Student: What surface does the binder cover on this lytic transglycosylase domain-containing protein from Bilophila wadsworthia?

The target is: MDAAAQYNLPLAAMVGILATEGGKTGEALSNTNGTWDMGPFQINTCHVNELLQAGMAPEVILQDGCANAYAAAFILRKEYERTRNIWDAVGAYHSRTPHFRDAYLGRVRKHLIKLSHTGLAGLLPQNSSPRGAGR

The starting 72-residue minibinder is: MFKEYKFLKLSKEEKEFFAYLLGLFIDEVSKLDTNDGDDNVLAKAKVLEELAKDPKKKKYVKLFAKDVEQFI

The two are predicted to dock like this:
């Protein structure tokens, strides 16, 4: 099951949100308003009714990383359909309030920038035939 | 000042690899005892480096890199 591909969402957005939320499969953190944030993507229980209607049970979202990612993609897709702007949608995953929305997007982008410099730049091929010596 | 984002058109195989990659990232993040940020980046970088050792998988890692570059 491929949450990002099924909802036609950028994998980079999903990975950036994952890095920013940093939750753990099987763990939920309580909020003061009586809701909980579940698993790696910190899915809030306020979404439970919509998620159930889409076929995603909260106990599975909590215990299965793939189901958790699917729920995150569902939420992000809904924000993208509302805003028609992927940047606003990523921020709105956290908060629709502009100040908090924009701050969250900044954190997501910072994680992706670091990943680009550490993990992806080192993956550019050195095995292409270099001209001359320089190996 | 946001860059225009162009959604990737992915083959069935590319979609399957991206799902697999996301699952590997989730597993690595779930193992961390740490705060966010640099530890999360290093875990994902390790996953990408291991996958790129296989030339067949490396092409999919490069495709993910192009998506990340659009996003930043």
């Amino acid at each position: 099951m491929d949450a990002a591909a099924q909802y036609n969402l950028p994998l980079a957005a999903m990975v950036g949100i994952l890095a920013t939320e940093g939750g753990k499969t099987g763990e939920a953190l309580s909020n003061t308003n009586g809701t909980w944030d579940m698993g790696p993507f910190q899915i809030n229980t306020c979404h439970v009714n919509e998620l159930l209607q889409a076929g995603m049970a909260p106990e599975v979202i909590l215990q299965d990383g793939c189901a958790n990612a699917y729920a995150a993609a569902f939420i992000l897709r809904k924000e993208y359909e509302r805003t028609r702007n992927i940047w606003d949608a990523v921020g709105a995953y956290h908060s629709r309030t502009p100040h908090f929305r924009d701050a969250y997007l900044g954190r997501v982008r910072k994680h992706l920038i670091k990943l680009s410099h550490t993990g992806l730049a080192g993956l550019l091929p050195q095995n292409s035939s270099p001209r001359g010596a320089g190996r | 000042m946001f860059k225009e984002y162009k959604f990737l058109k992915l083959s069935k195989e590319e979609k399957e690899f991206f799902a697999y990659l996301l699952g590997l990232f989730i597993d690595e993040v779930s193992k961390l005892d740490t705060n966010d940020g640099d530890d999360n980046v290093l875990a994902k970088a390790k996953v990408l480096e291991e996958l790129a050792k296989d030339p067949k998988k490396k092409k999919y890692v490069k495709l993910f890199a192009k998506d990340v570059e659009q996003f930043i």

Tutor: A largely nonpolar, mostly helical surface that includes target Leu11, Val15, Trp87 and Leu115. All structures and binding outcomes here are computed by a model, not measured. Each mutant is compared with the template, the best design so far.

Student: Take valine in place of Ala45, which grazes target Leu115, Thr118 and Gly119. Stronger or weaker binding?

Tutor: Stronger, in the prediction, so this becomes the template. Valine rests against Thr118 and Gly119, probably filling space that alanine leaves open.

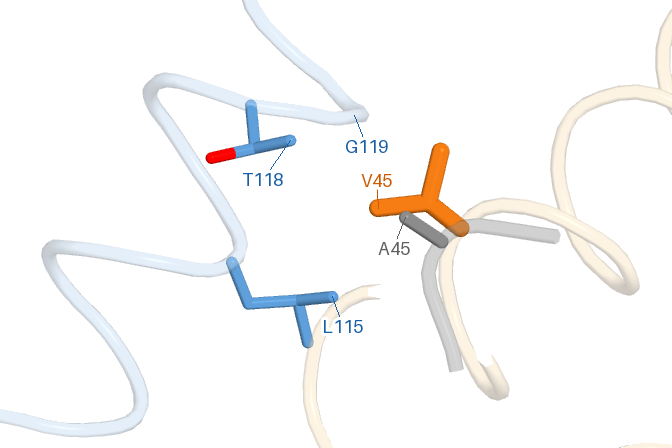
Valine in place of Ala45 beside target Leu115, Thr118 and Gly119, with the old side chain gray, the new one orange and target residues blue. Each close-up shows one of several predicted models, with close polar atoms joined by dashes; the discussion ignores those that don't recur across predictions.

Student: Phe25 lies on target Val15, Glu69 brushes Ser116 and Leu124, and Gln70 brushes Trp87. With valine, proline and serine in their respective places, would binding strengthen?

Tutor: No, it is predicted to weaken greatly, and no reliable bound arrangement emerges. Proline may disrupt the third helix, but the replacements aren't tested separately.

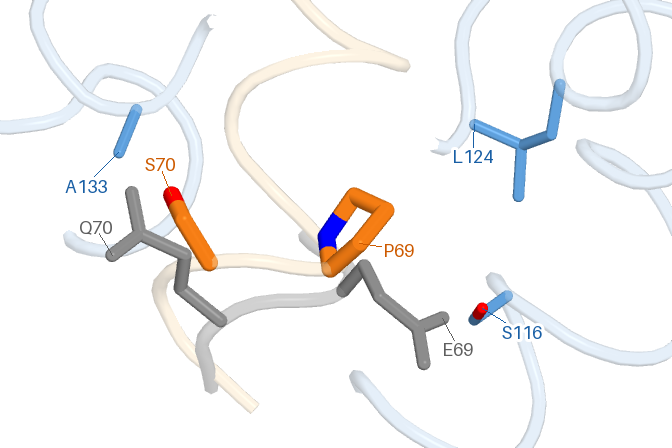
Proline in place of Glu69 and serine in place of Gln70, with target Ser116, Leu124 and Ala133.

Student: Explain what glutamine does in place of Phe71, which touches target Pro10, Ala12, Ala13, Trp87, Arg109 and Leu112.

Tutor: It impairs predicted binding. Glutamine hydrogen-bonds to Trp87 but loses the other contacts, suggesting that this pocket needs nonpolar bulk.

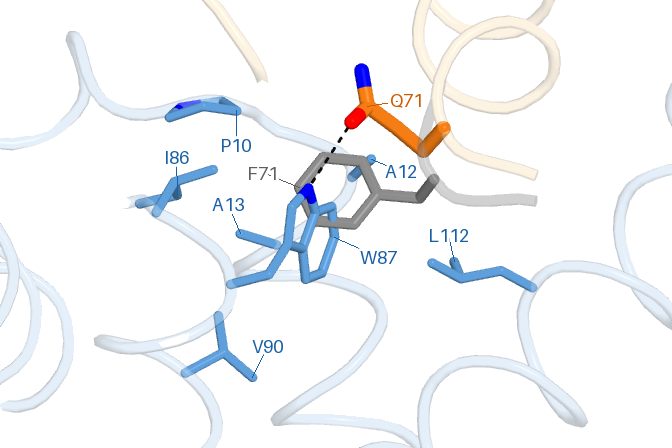
Glutamine in place of Phe71, with target Ala12, Ala13, Trp87 and Leu112.

Student: Would isoleucine in place of Leu21, which sits on target Leu11, be a step backward?

Tutor: More like standing still, by the model. Isoleucine, similarly sized and nonpolar, keeps that contact.

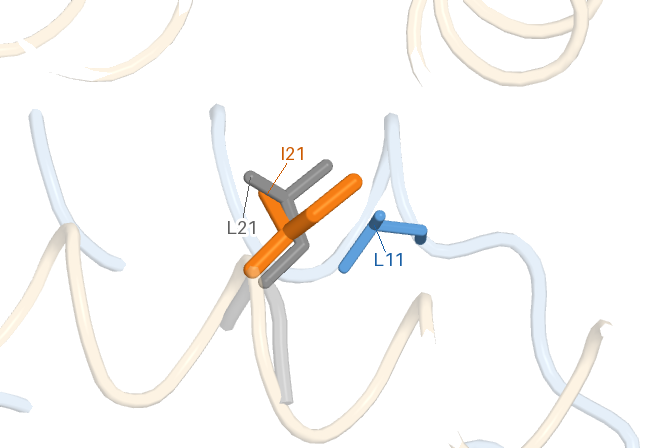
Isoleucine in place of Leu21, with target Leu11.

Student: Lys44 lies against target Val15, His111 and Leu115. With isoleucine in its place, does the binder hold on differently?

Tutor: Yes, it is expected to hold on far better, and this is the new template. Isoleucine keeps Val15 and Leu115, which likely prefer a hydrocarbon neighbor to a charged one.

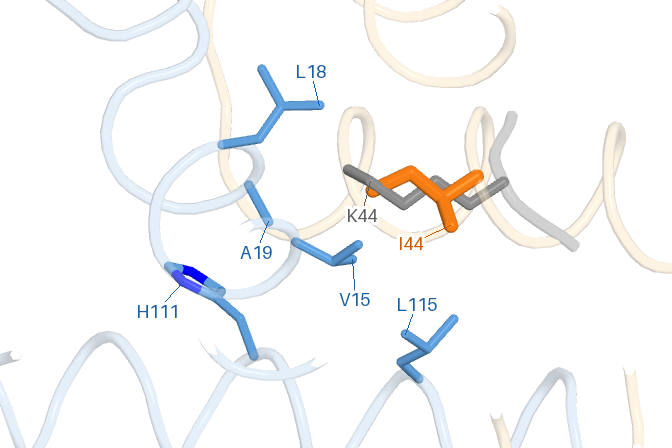
Isoleucine in place of Lys44, with target Val15, His111 and Leu115.

Student: Now tyrosine in place of Phe18, lysine in place of Ala52 and glutamate in place of Asp67. The originals touch target Leu11, Leu123 and Ala12 respectively, with Asp67 hydrogen-bonding to the backbone of Leu11 and Ala12. Stronger or weaker?

Tutor: Stronger, as modelled, and all three enter the template. Tyr18 stays on Leu11, Lys52 adds a hydrogen bond to the target's Gly119 backbone, and Glu67 keeps the backbone bonds while reaching target Pro10. Longer reach may help, but no single replacement can take the credit.

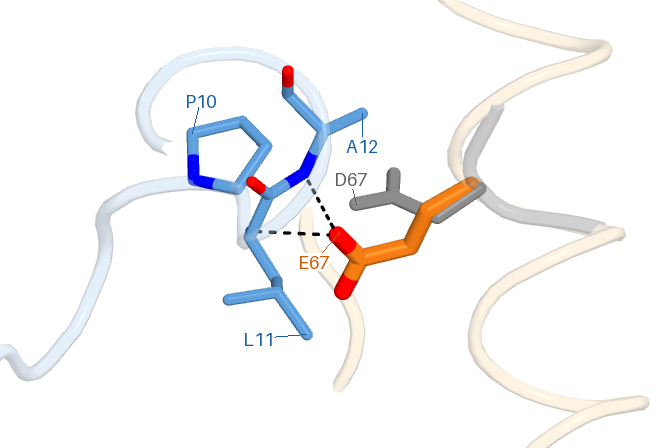
Glutamate in place of Asp67, with target Pro10, Leu11 and Ala12.

Student: Thr34 makes a backbone hydrogen bond with target Lys24, Leu48 covers Leu115, Gly119 and Leu120, and Ile72 meets Leu112 and Ile113. Would glutamine, asparagine and tyrosine in their respective places strengthen binding?

Tutor: No, predicted binding weakens instead. Gln34 has no lasting contact, Asn48 only skims the leucines, and Tyr72 trades Leu112 for a hydrogen bond to target Ser116. The lost contacts may together outweigh that gain.

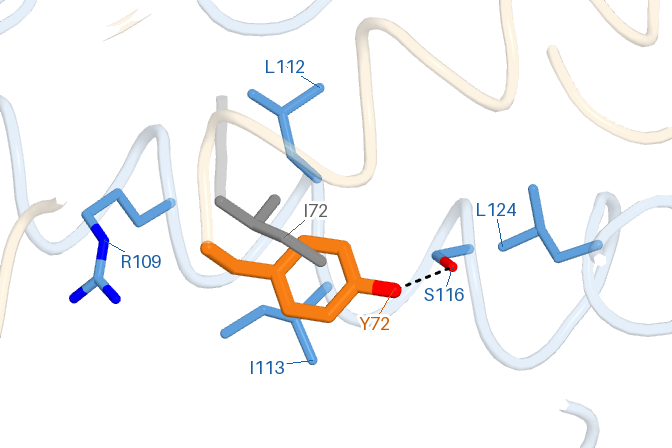
Tyrosine in place of Ile72, with target Leu112, Ile113 and Ser116.

Student: Explain the effect of arginine in place of Glu49, which just reaches target Thr118 and Gly119.

Tutor: It leaves computed binding about unchanged. Arginine only grazes Thr118, so charge seems unimportant at this edge.

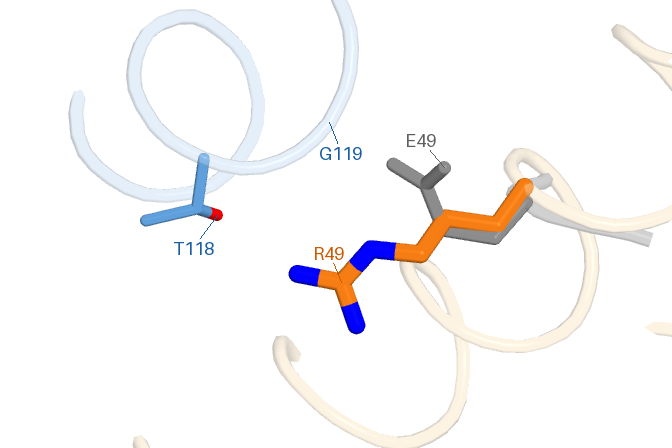
Arginine in place of Glu49, with target Thr118 and Gly119.

Student: Leu22 contacts target Leu11 and Met14. Would arginine in its place be a setback?

Tutor: No, the prediction stays level. Arginine touches target Leu11 and Ala69, its hydrocarbon stem perhaps standing in for leucine.

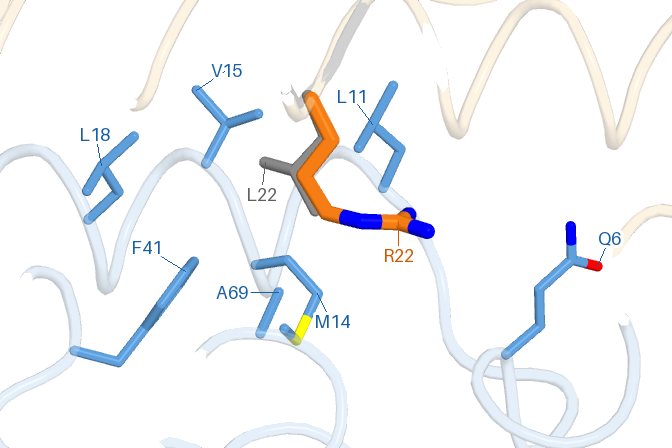
Arginine in place of Leu22, with target Leu11, Met14 and Ala69.

Student: Ile26 nestles among target Leu18, Pro40, Phe41 and Gly65. Does threonine in its place change the hold?

Tutor: Not really, according to the model. Threonine keeps only Pro40 and Gly65, though a new hydrogen bond from binder Ser30 to target Thr25 may compensate.

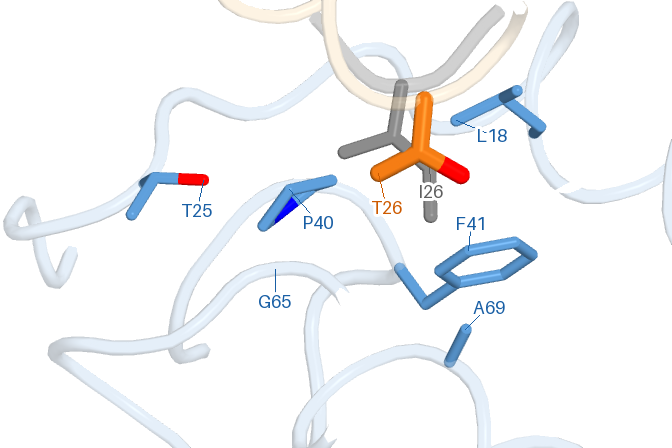
Threonine in place of Ile26, with target Leu18, Pro40, Phe41 and Gly65.

Student: Back to Leu21, on target Leu11. With asparagine in its place, is binding stronger or weaker?

Tutor: Much weaker, the model predicts. Asparagine makes no stable target contact. Since isoleucine is tolerated, nonpolar character probably matters here, for covering Leu11 or supporting the binder's fold.

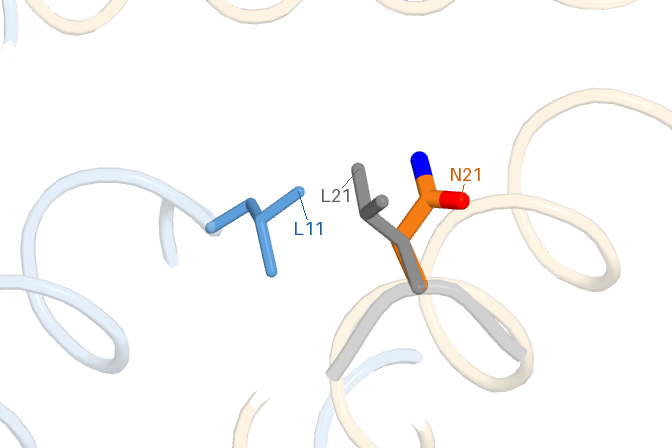
Asparagine in place of Leu21, with target Leu11.

Student: Phe7 touches target Asn8, Pro10 and Tyr80, Phe64 spans Leu11, Ala12, Val15, Leu115 and Leu120, and Phe71 fills the Trp87 pocket. Would lysine, tyrosine and leucine in their respective places strengthen binding?

Tutor: No, it is expected to weaken. Tyr64 keeps its partners, but Lys7 merely brushes Asn8 and Leu71 retains only Trp87. Losing those two rings is a plausible cause, though neither is isolated here.

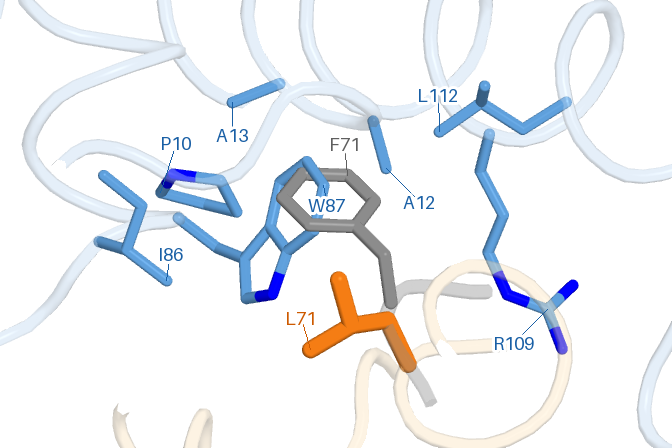
Leucine in place of Phe71, with target Ala12, Ala13, Trp87 and Leu112.

Student: Explain what isoleucine does in place of Lys52, which touches target Leu123 and hydrogen-bonds to the Gly119 backbone.

Tutor: It leaves predicted binding much the same. Isoleucine keeps Leu123 without the hydrogen bond, so that bond appears dispensable.

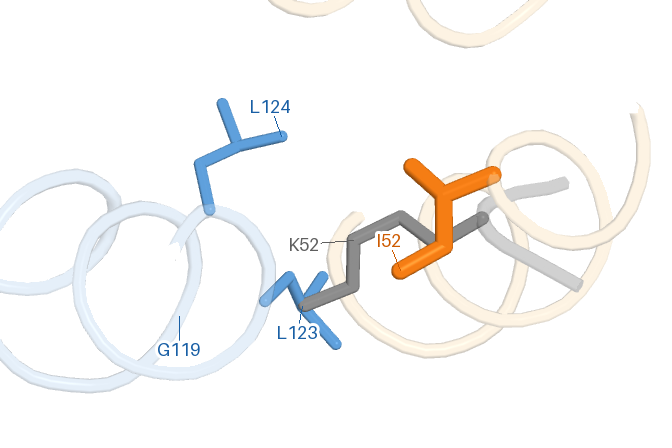
Isoleucine in place of Lys52, with target Gly119 and Leu123.

Student: Glu16 has no consistent target contact. Would leucine in its place be a step backward?

Tutor: No, the modelled binding stands still. Leucine finds no lasting partner either, which likely explains it.

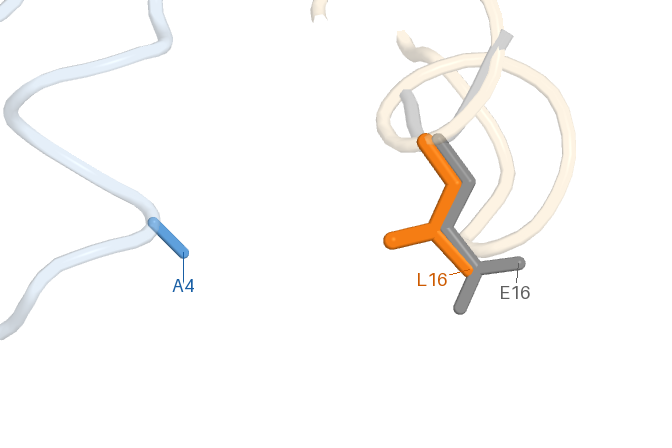
Leucine in place of Glu16, with target Ala4.

Student: With histidine in place of Lys66, which skims target Leu124, does the binder hold on differently?

Tutor: Not really; the predicted hold is as before. Histidine settles against Leu124, but this peripheral contact apparently adds little.

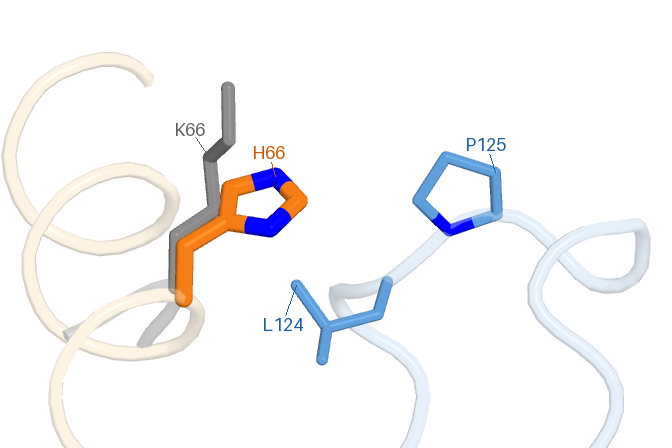
Histidine in place of Lys66, with target Leu124 and Pro125.

Student: Consider glutamine in place of Glu4, which brushes target Trp87, and alanine in place of both Phe25, on target Val15, and Leu48, on target Leu115, Gly119 and Leu120. Stronger or weaker?

Tutor: Neither; the prediction is about equal. Gln4 still brushes Trp87, Ala25 grazes target Leu18, and Ala48 keeps only Gly119. The contacts don't explain why losing so much bulk is tolerated.

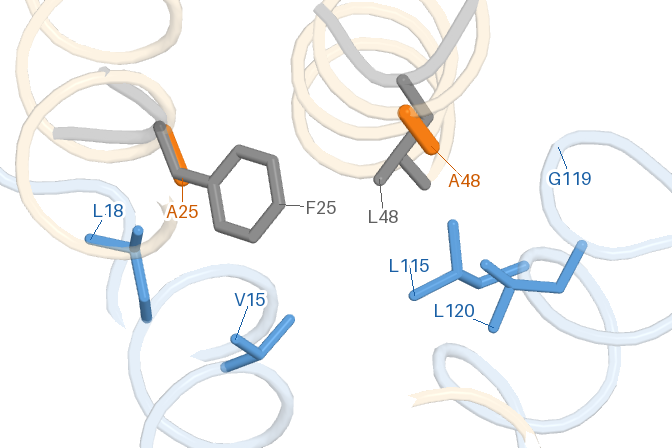
Alanine in place of Leu48 and Phe25, with target Val15, Leu18, Leu115, Gly119 and Leu120.

Student: Phe25 lies on target Val15, Lys52 meets Gly119 and Leu123, and Phe71 occupies the Trp87 pocket. Would isoleucine, asparagine and glutamate in their respective places strengthen binding?

Tutor: No, predicted binding falls sharply. Ile25 shifts to target Leu18, Asn52 keeps only Leu123, and Glu71 hydrogen-bonds to Trp87 but leaves the rest of the pocket. A charge there is a likely culprit, given the glutamine mutant, though the other replacements may contribute.

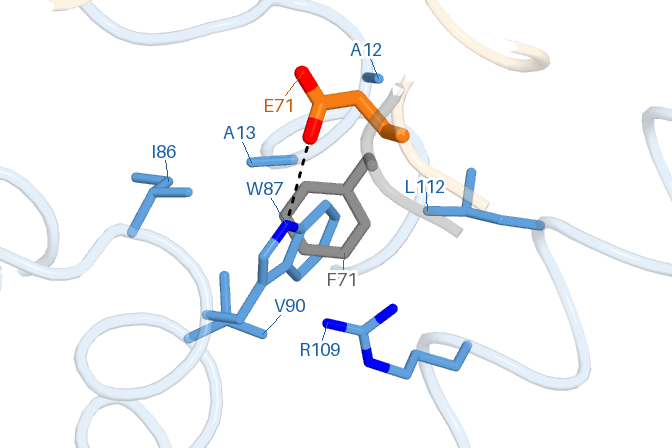
Glutamate in place of Phe71, with target Ala12, Ala13, Ile86, Trp87, Val90 and Leu112.

Student: Which design comes out best overall?

Tutor: The template carrying Tyr18, Ile44, Val45, Lys52 and Glu67, predicted to bind far better than the start: MFKEYKFLKLSKEEKEFYAYLLGLFIDEVSKLDTNDGDDNVLAIVKVLEELKKDPKKKKYVKLFAKEVEQFI

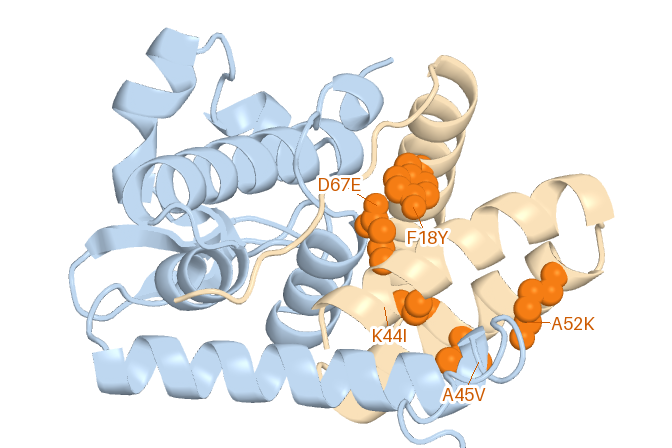
The final complex, with the target pale blue, the binder pale orange and side chains that differ from the start as orange spheres.

Student: So what does this target want from a binder?

Tutor: The predictions favor nonpolar side chains at key binder positions: isoleucine at 44 against target Val15 and Leu115, valine at 45 by Gly119, leucine or isoleucine at 21 on Leu11, and phenylalanine at 71 in the Trp87 pocket. The best design also has rings at 7 and 64 and a carboxylate at 67 bonding to the target backbone, though none is tested alone. Positions 16, 22, 26, 49, 52 and 66 tolerate the single replacements tried. The predictions argue against lysine at 44, polar side chains at 21 or 71 and, less certainly, proline in the third helix.